The binder covers a surface of an HxlR-type helix-turn-helix domain protein from Burkholderiales, made up of a helix face, neighboring strands and the loop between those strands. All structures and outcomes here are computed, so every effect on binding is a prediction and not a measurement.

Target sequence: MRRTSFAKMSCSIARTLELVGDWWTFLIVREAFFGSRKFGEFEKALGIAPNVLTQRLGKLVEGGILVVEATSASGKALSYRLSAKGRDLFPVLVAMLQWGDKHASAPKGPPVRIVARRTGEEIAPMVLRSANGEVLDVSEVMPVAGPGAGQAVRQRMAEIAEMAEVRRAGKG

Starting binder sequence: GKRKLTNEEFAKIYIEAYREWYKKVKEKAGGRDVDEYFDEADARDNYEKIFLKIFIELLKKHGNFDEDDKEEIEENFR

Backbone model:
């Protein structure tokens, strides 16, 4: 399927996919998190073709996920690092890793574990939580219109709420 | 003495180079998926080198670049 621009869509997931929604982009972000900084390091770690890597790095810099900097020693070599915006993707990467470990597992089990620095203990599964910290199941949450909702979104959210009500009433 | 670019200046020049490079890539792809176009095995179309050319030319336009600088930038792509 030809790449579609999601930049103008109201959906936050679609706008996120505009920045990171291709095969290599989350893997590049993962490598930056693991400490890769230079083009050759990304290329070697991923086995990605140089022209594809050039496009993906450029897109990530343009989108503010990576910051390109001149190295301080020379002022001319360049280095890629995660911005604050890019570091905020880490919980998303962890959720993907945990889902993949469960549903698309490697033959010998998870190759990478995420542990707390203080304890060395593996972090808990990513879960939905209420504002008070209560763990919620997917059946205990629903979407509603937010402050940025236009007419189409408000109508869709109202329809979803009505269908949920009908299904509960019909199922007794 | 050459003036050291701020990180902000360097990033702006990089993004300008990327936009110019990617515009050329999209024109050559002619409406095809860019990844599909990149997968065509034509070693003569070394697009990362074209990016480096554009980036180096833009750095020269800002007045702080010579042949030693070119070599350092190229090392980043190895």
């Amino acid at each position: 399927m030809r790449r579609t621009s999601f930049a103008k869509m109201s959906c936050s997931i679609a706008r996120t996919l505009e920045l990171v929604g291709d095969w290599w982009t989350f893997l590049i972000v993962r490598e930056a998190f693991f400490g890769s900084r230079k083009f050759g390091e990304f290329e070697k770690a991923l086995g990605i073709a140089p022209n594809v890597l050039t496009q993906r790095l450029g897109k990530l810099v343009e989108g503010g996920i990576l910051v390109v900097e001149a190295t301080s020693a020379s002022g001319k070599a360049l280095s890629y690092r995660l911005s604050a915006k890019g570091r905020d993707l880490f919980p998303v990467l962890v959720a993907m890793l945990q889902w993949g470990d469960k549903h698309a597992s490697a033959p010998k089990g998870p190759p990478v574990r995420i542990v707390a620095r203080r304890t060395g203990e593996e972090i808990a599964p990513m879960v939905l939580r209420s504002a008070n910290g209560e763990v919620l199941d997917v059946s205990e949450v629903m979407p509603v219109a937010g402050p940025g909702a236009g007419q189409a979104v408000r109508q869709r959210m109202a329809e979803i709420a009505e269908m949920a009500e009908v299904r509960r009433a019909g199922k007794g | 003495g050459k003036r050291k670019l701020t990180n902000e200046e360097f990033a702006k020049i990089y993004i300008e180079a990327y936009r110019e490079w990617y515009k050329k890539v999209k024109e050559k792809a002619g409406g095809r998926d860019v990844d599909e176009y990149f997968d065509e095995a034509d070693a003569r179309d070394n697009y990362e080198k074209i990016f480096l050319k554009i980036f180096i030319e833009l750095l020269k336009k800002h007045g702080n670049f010579d042949e030693d600088d070119k070599e350092e930038i190229e090392e980043n792509f190895r």

Each candidate adds mutations to the reference, the best binder so far, and is compared with it.

## Candidate 1

K2R+F10L+E72R changes a loop lysine with no lasting contact, helix 1's Phe10, which lies against target Glu69, Ala70 and Leu78, and helix 4's Glu72, beside target Lys76. Predicted affinity is lower. The binder cannot be placed reliably, but leucine may underfill the ring's site, and arginine may repel Lys76.

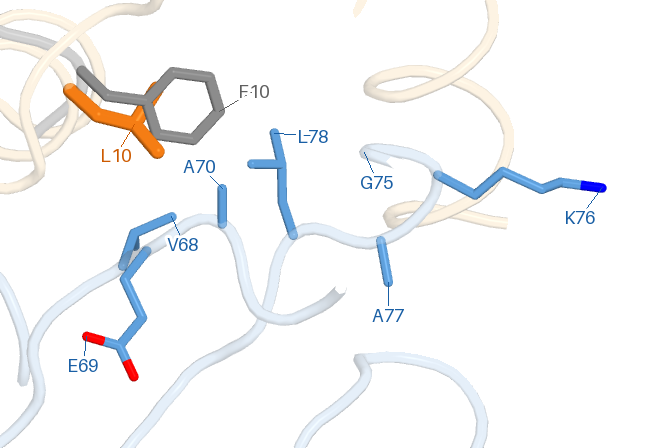
F10L near target Glu69, Ala70 and Leu78, with the old side chain gray, the new one orange and target residues blue. Throughout, dashed lines are the polar contacts of just the one model drawn; the description keeps to bonds found in a majority of the models.

## Candidate 2

A11F+Y14V+F55S alters Ala11, which grazes target Val68; Tyr14, which nestles among target Val61, Val68, Leu78 and Tyr80 and hydrogen-bonds to the last; and Phe55, another Leu78 contact. The candidate comes out far behind in the prediction. Its placement is uncertain, plausibly because two rings leave a hydrophobic patch.

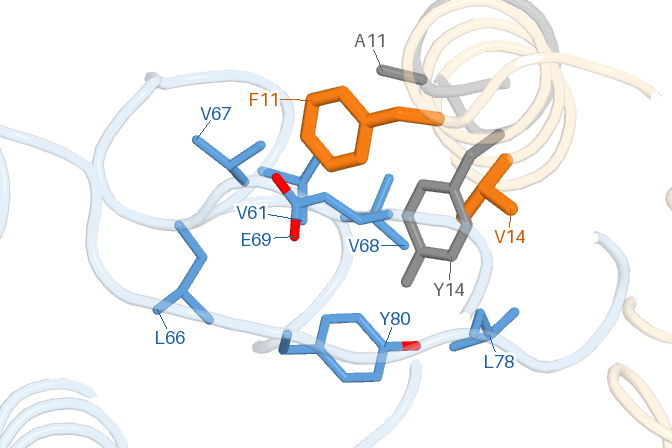
Y14V and A11F, laid onto the earlier pose, near target Val61, Val68, Leu78 and Tyr80.

## Candidate 3

In N7H+Y18T+G31E, Asn7 starts out brushing target Ala70, and Gly31 makes a backbone hydrogen bond to target Arg2. Tyr18 spans target Gln55, Gly58, Lys59 and Glu62, hydrogen-bonding to Gln55. The set is predicted to diminish binding sharply. No dependable complex emerges; threonine may be too short to cover that helix face.

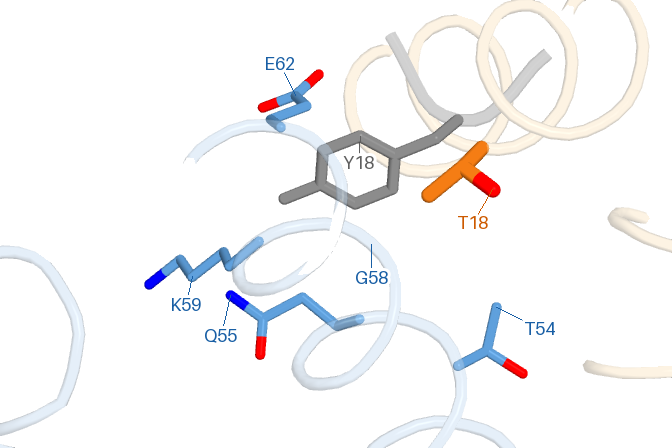
Y18T beside target Gln55, Gly58, Lys59 and Glu62.

## Candidate 4

W21F+E72N shrinks the ring resting on target Thr54 and Gln55 and neutralizes the glutamate by target Lys76. The pair is predicted to be harmless, with no gain. Phe21 keeps tryptophan's partners, suggesting that a smaller ring suffices, while Asn72 only skims target Ser74 and Lys76.

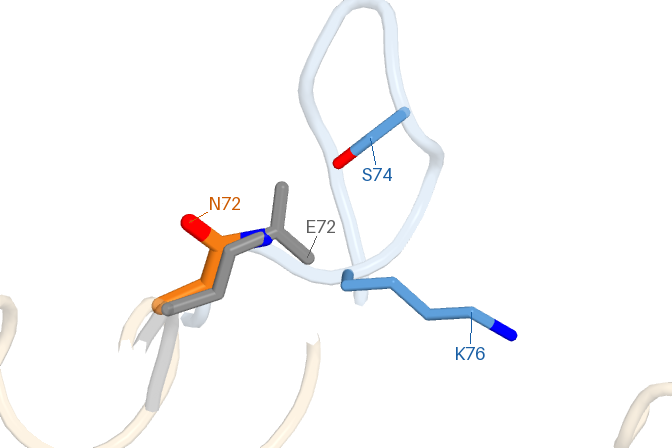
E72N near target Ser74 and Lys76.

## Candidate 5

F10N+D35W replaces the ring over target Glu69, Ala70 and Leu78, along with helix 2's Asp35, which forms a salt bridge with target Arg56. Predicted affinity is much lower, and the binding mode is unresolved. Losing hydrophobic cover, the charge pair or both could be responsible.

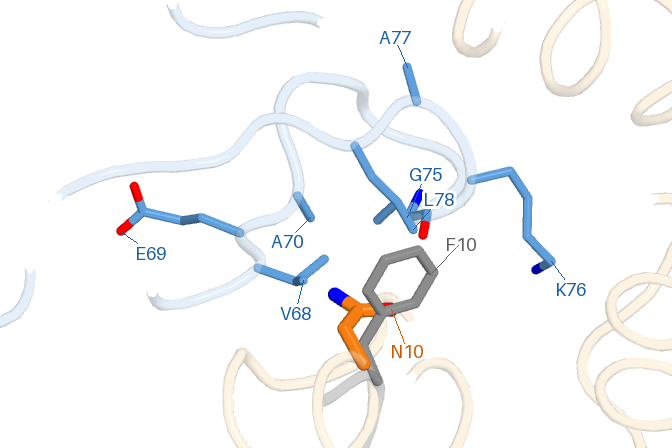
F10N near target Glu69, Ala70 and Leu78.

## Candidate 6

Y18F+E48T+K70E removes the hydroxyl that bonds to target Gln55, shortens helix 3's Glu48 beside target Pro50, and reverses the charge of Lys70, which has no steady partner. This candidate comes out far ahead in the prediction and becomes the reference.

Phe18 covers the same helix face as tyrosine. Thr48 touches target Phe39 and hydrogen-bonds to target Thr54, the Pro50 backbone and, through its own backbone, Asn51. Glu70 stays off the interface, and binder Asp69 loses its salt bridge to target Lys76. A short hydroxyl side chain satisfying polar groups at close range is a likely benefit, though no mutation is tested alone.

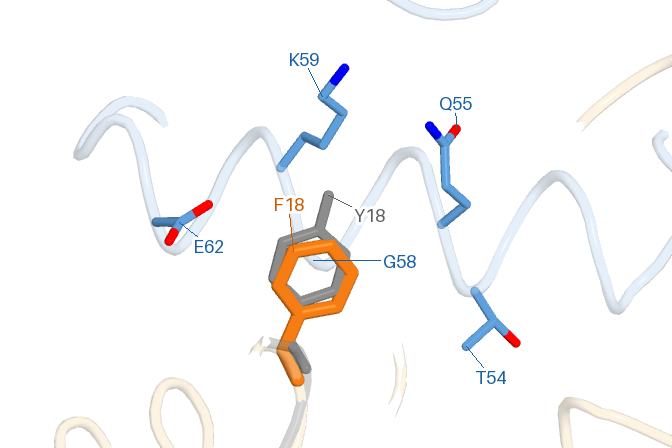
Y18F against target Gln55, Gly58, Lys59 and Glu62.

## Candidate 7

F10Y+F18L+R19I changes helix 1's rings on the target strand and helix, plus Arg19, which is salt-bridged to target Glu62. The combination is predicted to be very harmful. No trustworthy arrangement results. Isoleucine cannot keep the charge pair and leucine lacks a flat face, so the added hydroxyl at 10 need not be the cause.

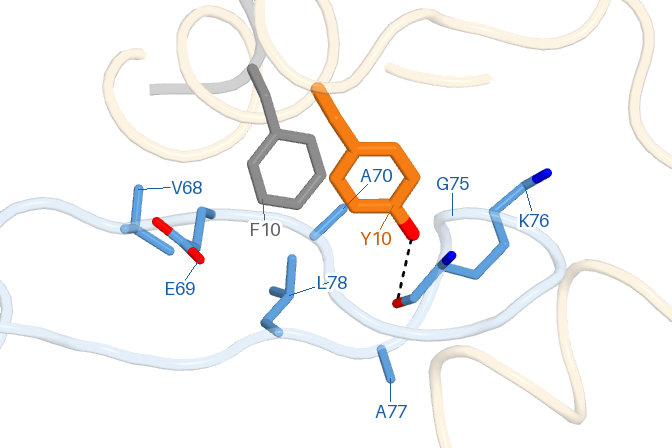
F10Y near target Glu69, Ala70 and Leu78.

## Candidate 8

F10R+E72Q revisits Phe10, over the target strands, and Glu72, which now touches target Gly75 and Ala77 and bonds to the Lys76 backbone. The candidate falls behind in the prediction. Arg10 meets target Val68 and bonds to the Gly75 backbone, while Gln72 makes only glancing contacts. The new bond apparently does not repay the lost packing.

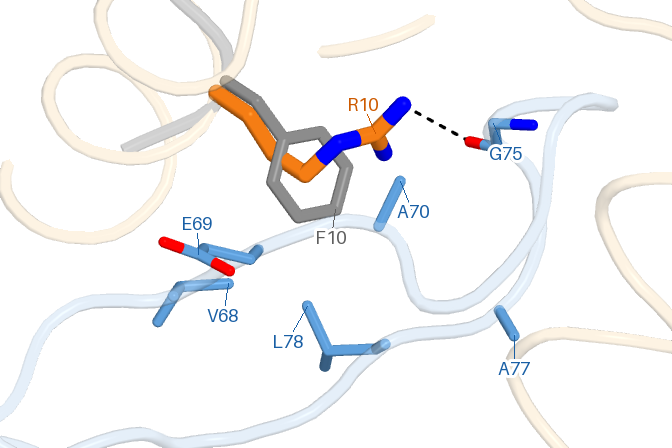
F10R among target Val68, Ala70, Gly75 and Leu78.

## Candidate 9

I15N+D35Y+F77I affects Ile15, against target Val61 and Glu62; Asp35, paired with target Arg56 but near the like-charged Asp22; and Phe77, against target Phe39 and Leu78. Predicted affinity drops steeply, leaving the binder's position in doubt. Any relief of repulsion seems outweighed by losing the salt bridge and reshaping hydrophobic contacts.

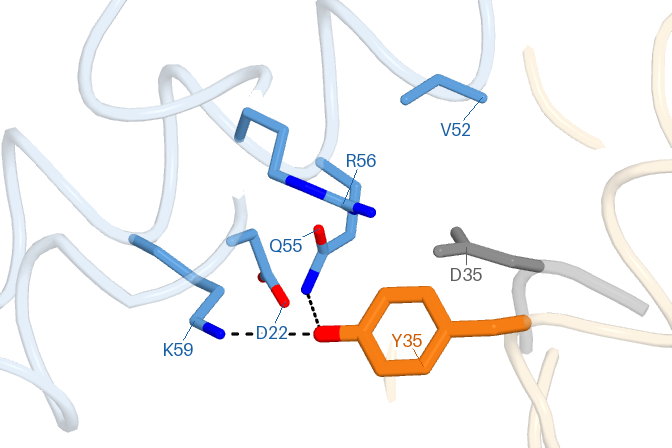
D35Y near target Asp22, Val52 and Arg56.

## Candidate 10

D33S+Y47L swaps a loop aspartate with no regular partner and Tyr47, which leans on target Asn51 and bonds to it through the backbone. The prediction is essentially level, so the reference stays. Leu47 preserves both interactions, suggesting that the ring is dispensable, and Ser33 just reaches target Met1.

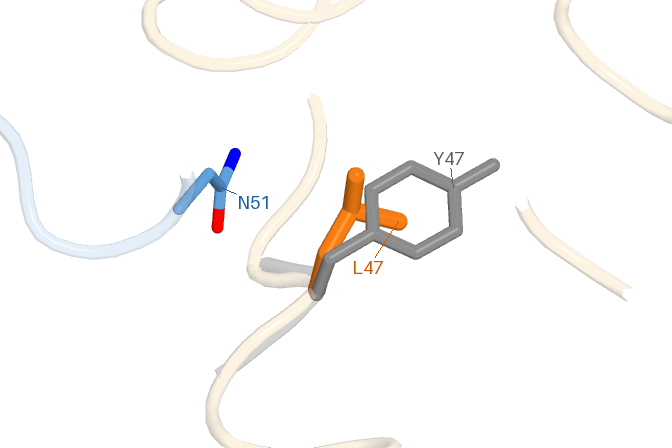
Y47L beside target Asn51.

## Candidate 11

N7R+F18L+F51V changes Asn7, lightly touching target Val68 through Ala70, and the rings of Phe18 and Phe51, on the target helix around Gly58 and Thr54 respectively. The mutations are predicted to diminish binding greatly. The modeled complex is unreliable; smaller branched side chains may leave gaps along the helix.

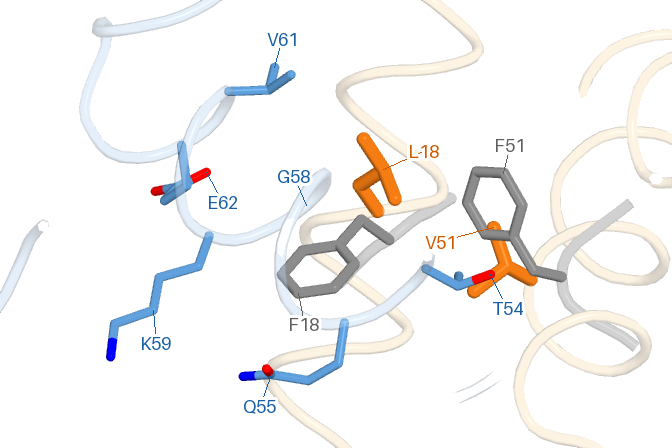
F18L and F51V near target Thr54, Gln55, Gly58 and Glu62.

## Candidate 12

A11L+A43V+F77D enlarges alanines that graze target Val68 and Asn51, and replaces the ring against target Phe39 and Leu78. Predicted affinity is lower. Leu11 and Val43 still make only faint contact, as now does Asp77. A carboxylate is probably a poor substitute for a ring beside these nonpolar residues.

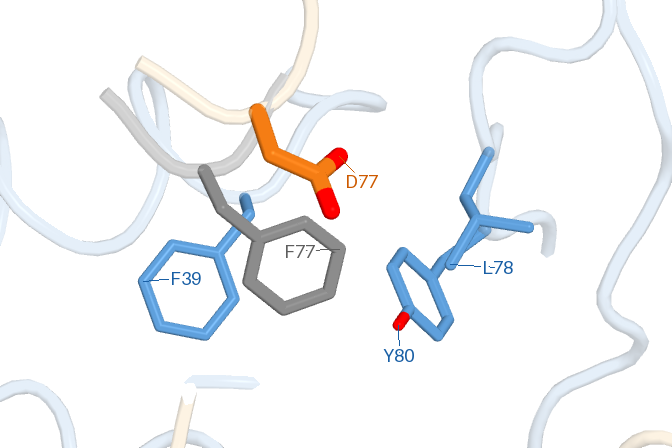
F77D near target Phe39, Leu78 and Tyr80.

## Candidate 13

Y22D+F38Q+A43G alters Tyr22, on target Gln55; Phe38, on target Asn51 and Val52; and Ala43, at the edge of Asn51. The set is predicted to be harmful. Gln38 retains Asn51 and bonds to the Val52 backbone, but Asp22 hardly reaches Gln55 and Gly43 loses contact. Reduced aromatic cover may be the cost.

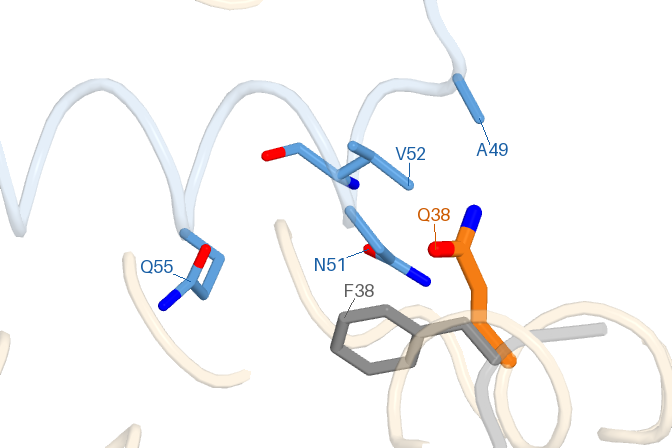
F38Q beside target Asn51 and Val52.

## Candidate 14

N7Q+N76S lengthens Asn7, which skims target Val68 through Ala70, and shortens Asn76, which hydrogen-bonds to the backbones of target Gly40 and Leu78. The pair is predicted to boost binding and is carried forward. Gln7 bonds to the target's Ala70 backbone, while Ser76 gives up Gly40, keeps the Leu78 bond and sits against that leucine. Either side chain may better match its distance to the target.

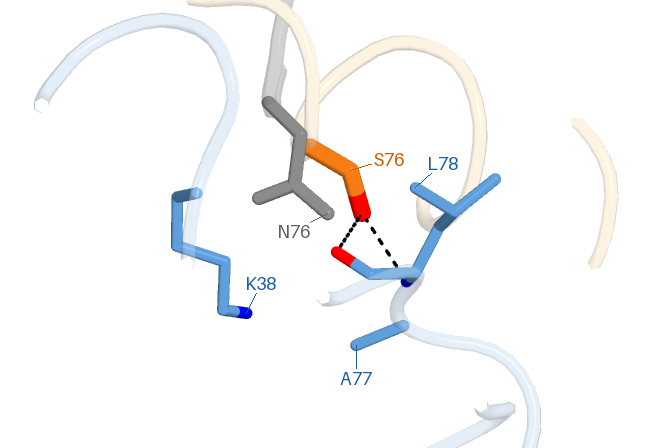
N76S near target Ala77 and Leu78.

## Candidate 15

V34F+A43G+E72D changes Val34 and Ala43, neither in steady contact at this stage, and Glu72, which bonds to target Ser74 and touches Lys76. Predicted affinity is about the same, and the reference stands. Phe34 reaches target Gln55 as binder Tyr22 leaves it, Gly43 has no partner, and Asp72 shifts to target Gly75 and Ala77. These exchanges may cancel.

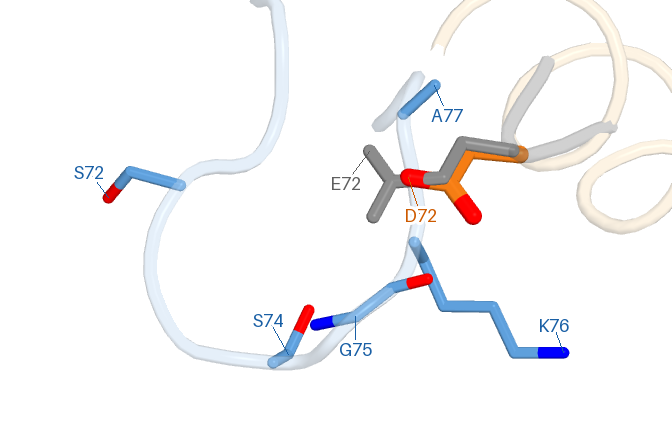
E72D beside target Ser74, Gly75, Lys76 and Ala77.

## Candidate 16

K4E+Y47T+I73Q mutates an unengaged loop lysine, Tyr47 on target Asn51, and Ile73 against target Lys76. The candidate comes out behind in the prediction. Thr47 bonds to Asn51, Gln73 bonds to the Lys76 backbone, and Glu4 brushes that lysine. Meanwhile, binder Phe18 and Ser76 lose packing against target Glu62 and Leu78, respectively, which may outweigh the polar contacts.

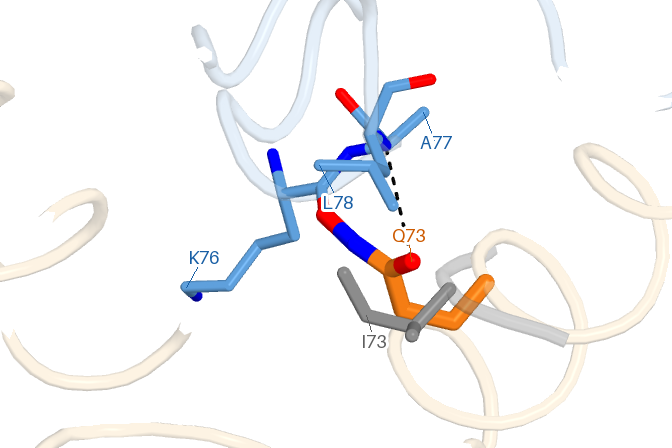
I73Q near target Lys76, Ala77 and Leu78.

## Candidate 17

V34F+L52A+E72D changes Val34 and helix 3's Leu52, both without lasting target contact, and Glu72, beside target Ser74 and Lys76. The set is predicted to be helpful and becomes the reference. Phe34 again displaces binder Tyr22 as a partner of target Gln55, while Asp72 keeps glutamate's contacts. Candidate 15 differs only at positions 43 and 52, so either Ala52 helps or Gly43 masked a gain. Neither touches the target, leaving the difference unexplained by their contacts.

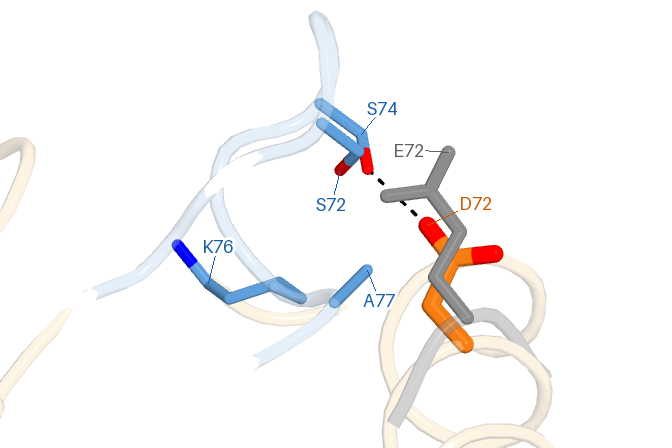
E72D beside target Ser74 and Lys76.

## What the predictions favor

Candidate 17 is the best design overall, far ahead of the start in predicted binding. It carries N7Q+Y18F+V34F+E48T+L52A+K70E+E72D+N76S.

Final binder sequence: GKRKLTQEEFAKIYIEAFREWYKKVKEKAGGRDFDEYFDEADARDNYTKIFAKIFIELLKKHGNFDEDDEEDIEESFR

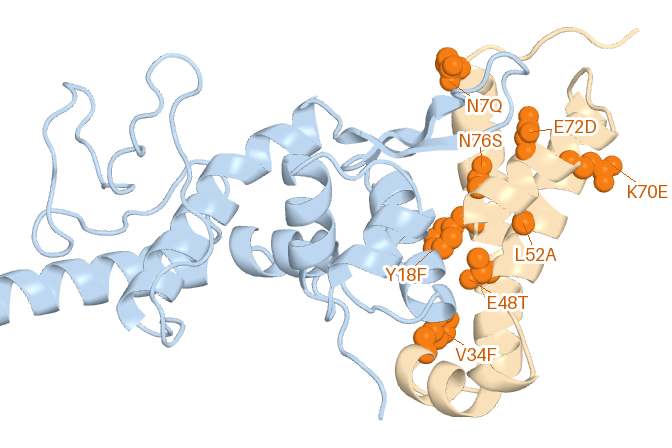
The final complex, with the target pale blue, the binder pale orange and side chains that differ from the start as orange spheres.

Since mutations always come in groups, preferences at individual positions are inferences. The predictions favor broad aromatic cover: binder Phe10, Tyr14, Phe55 and Phe77 around target Leu78 and the strands, and Phe18, Phe38 and Phe51 along the target helix, with nonpolar Ile15 against target Val61. Position 21 tolerates a smaller ring, and position 47 tolerates leucine.

Around this cover, they favor complementary charges, with binder Arg19 facing target Glu62 and binder Asp35 facing target Arg56. Polar side chains of suitable reach complete the interface: binder Thr48 near target Pro50 and Thr54, and Gln7 and Ser76 at the backbones of target Ala70 and Leu78. An acid at binder position 72 suits the target's Lys76 loop, although asparagine is tolerated.

The changes to avoid are shrinking the central rings to aliphatic side chains, putting charges against the hydrophobic patch, removing the Arg19 or Asp35 salt bridges, and trading broad packing for an isolated hydrogen bond.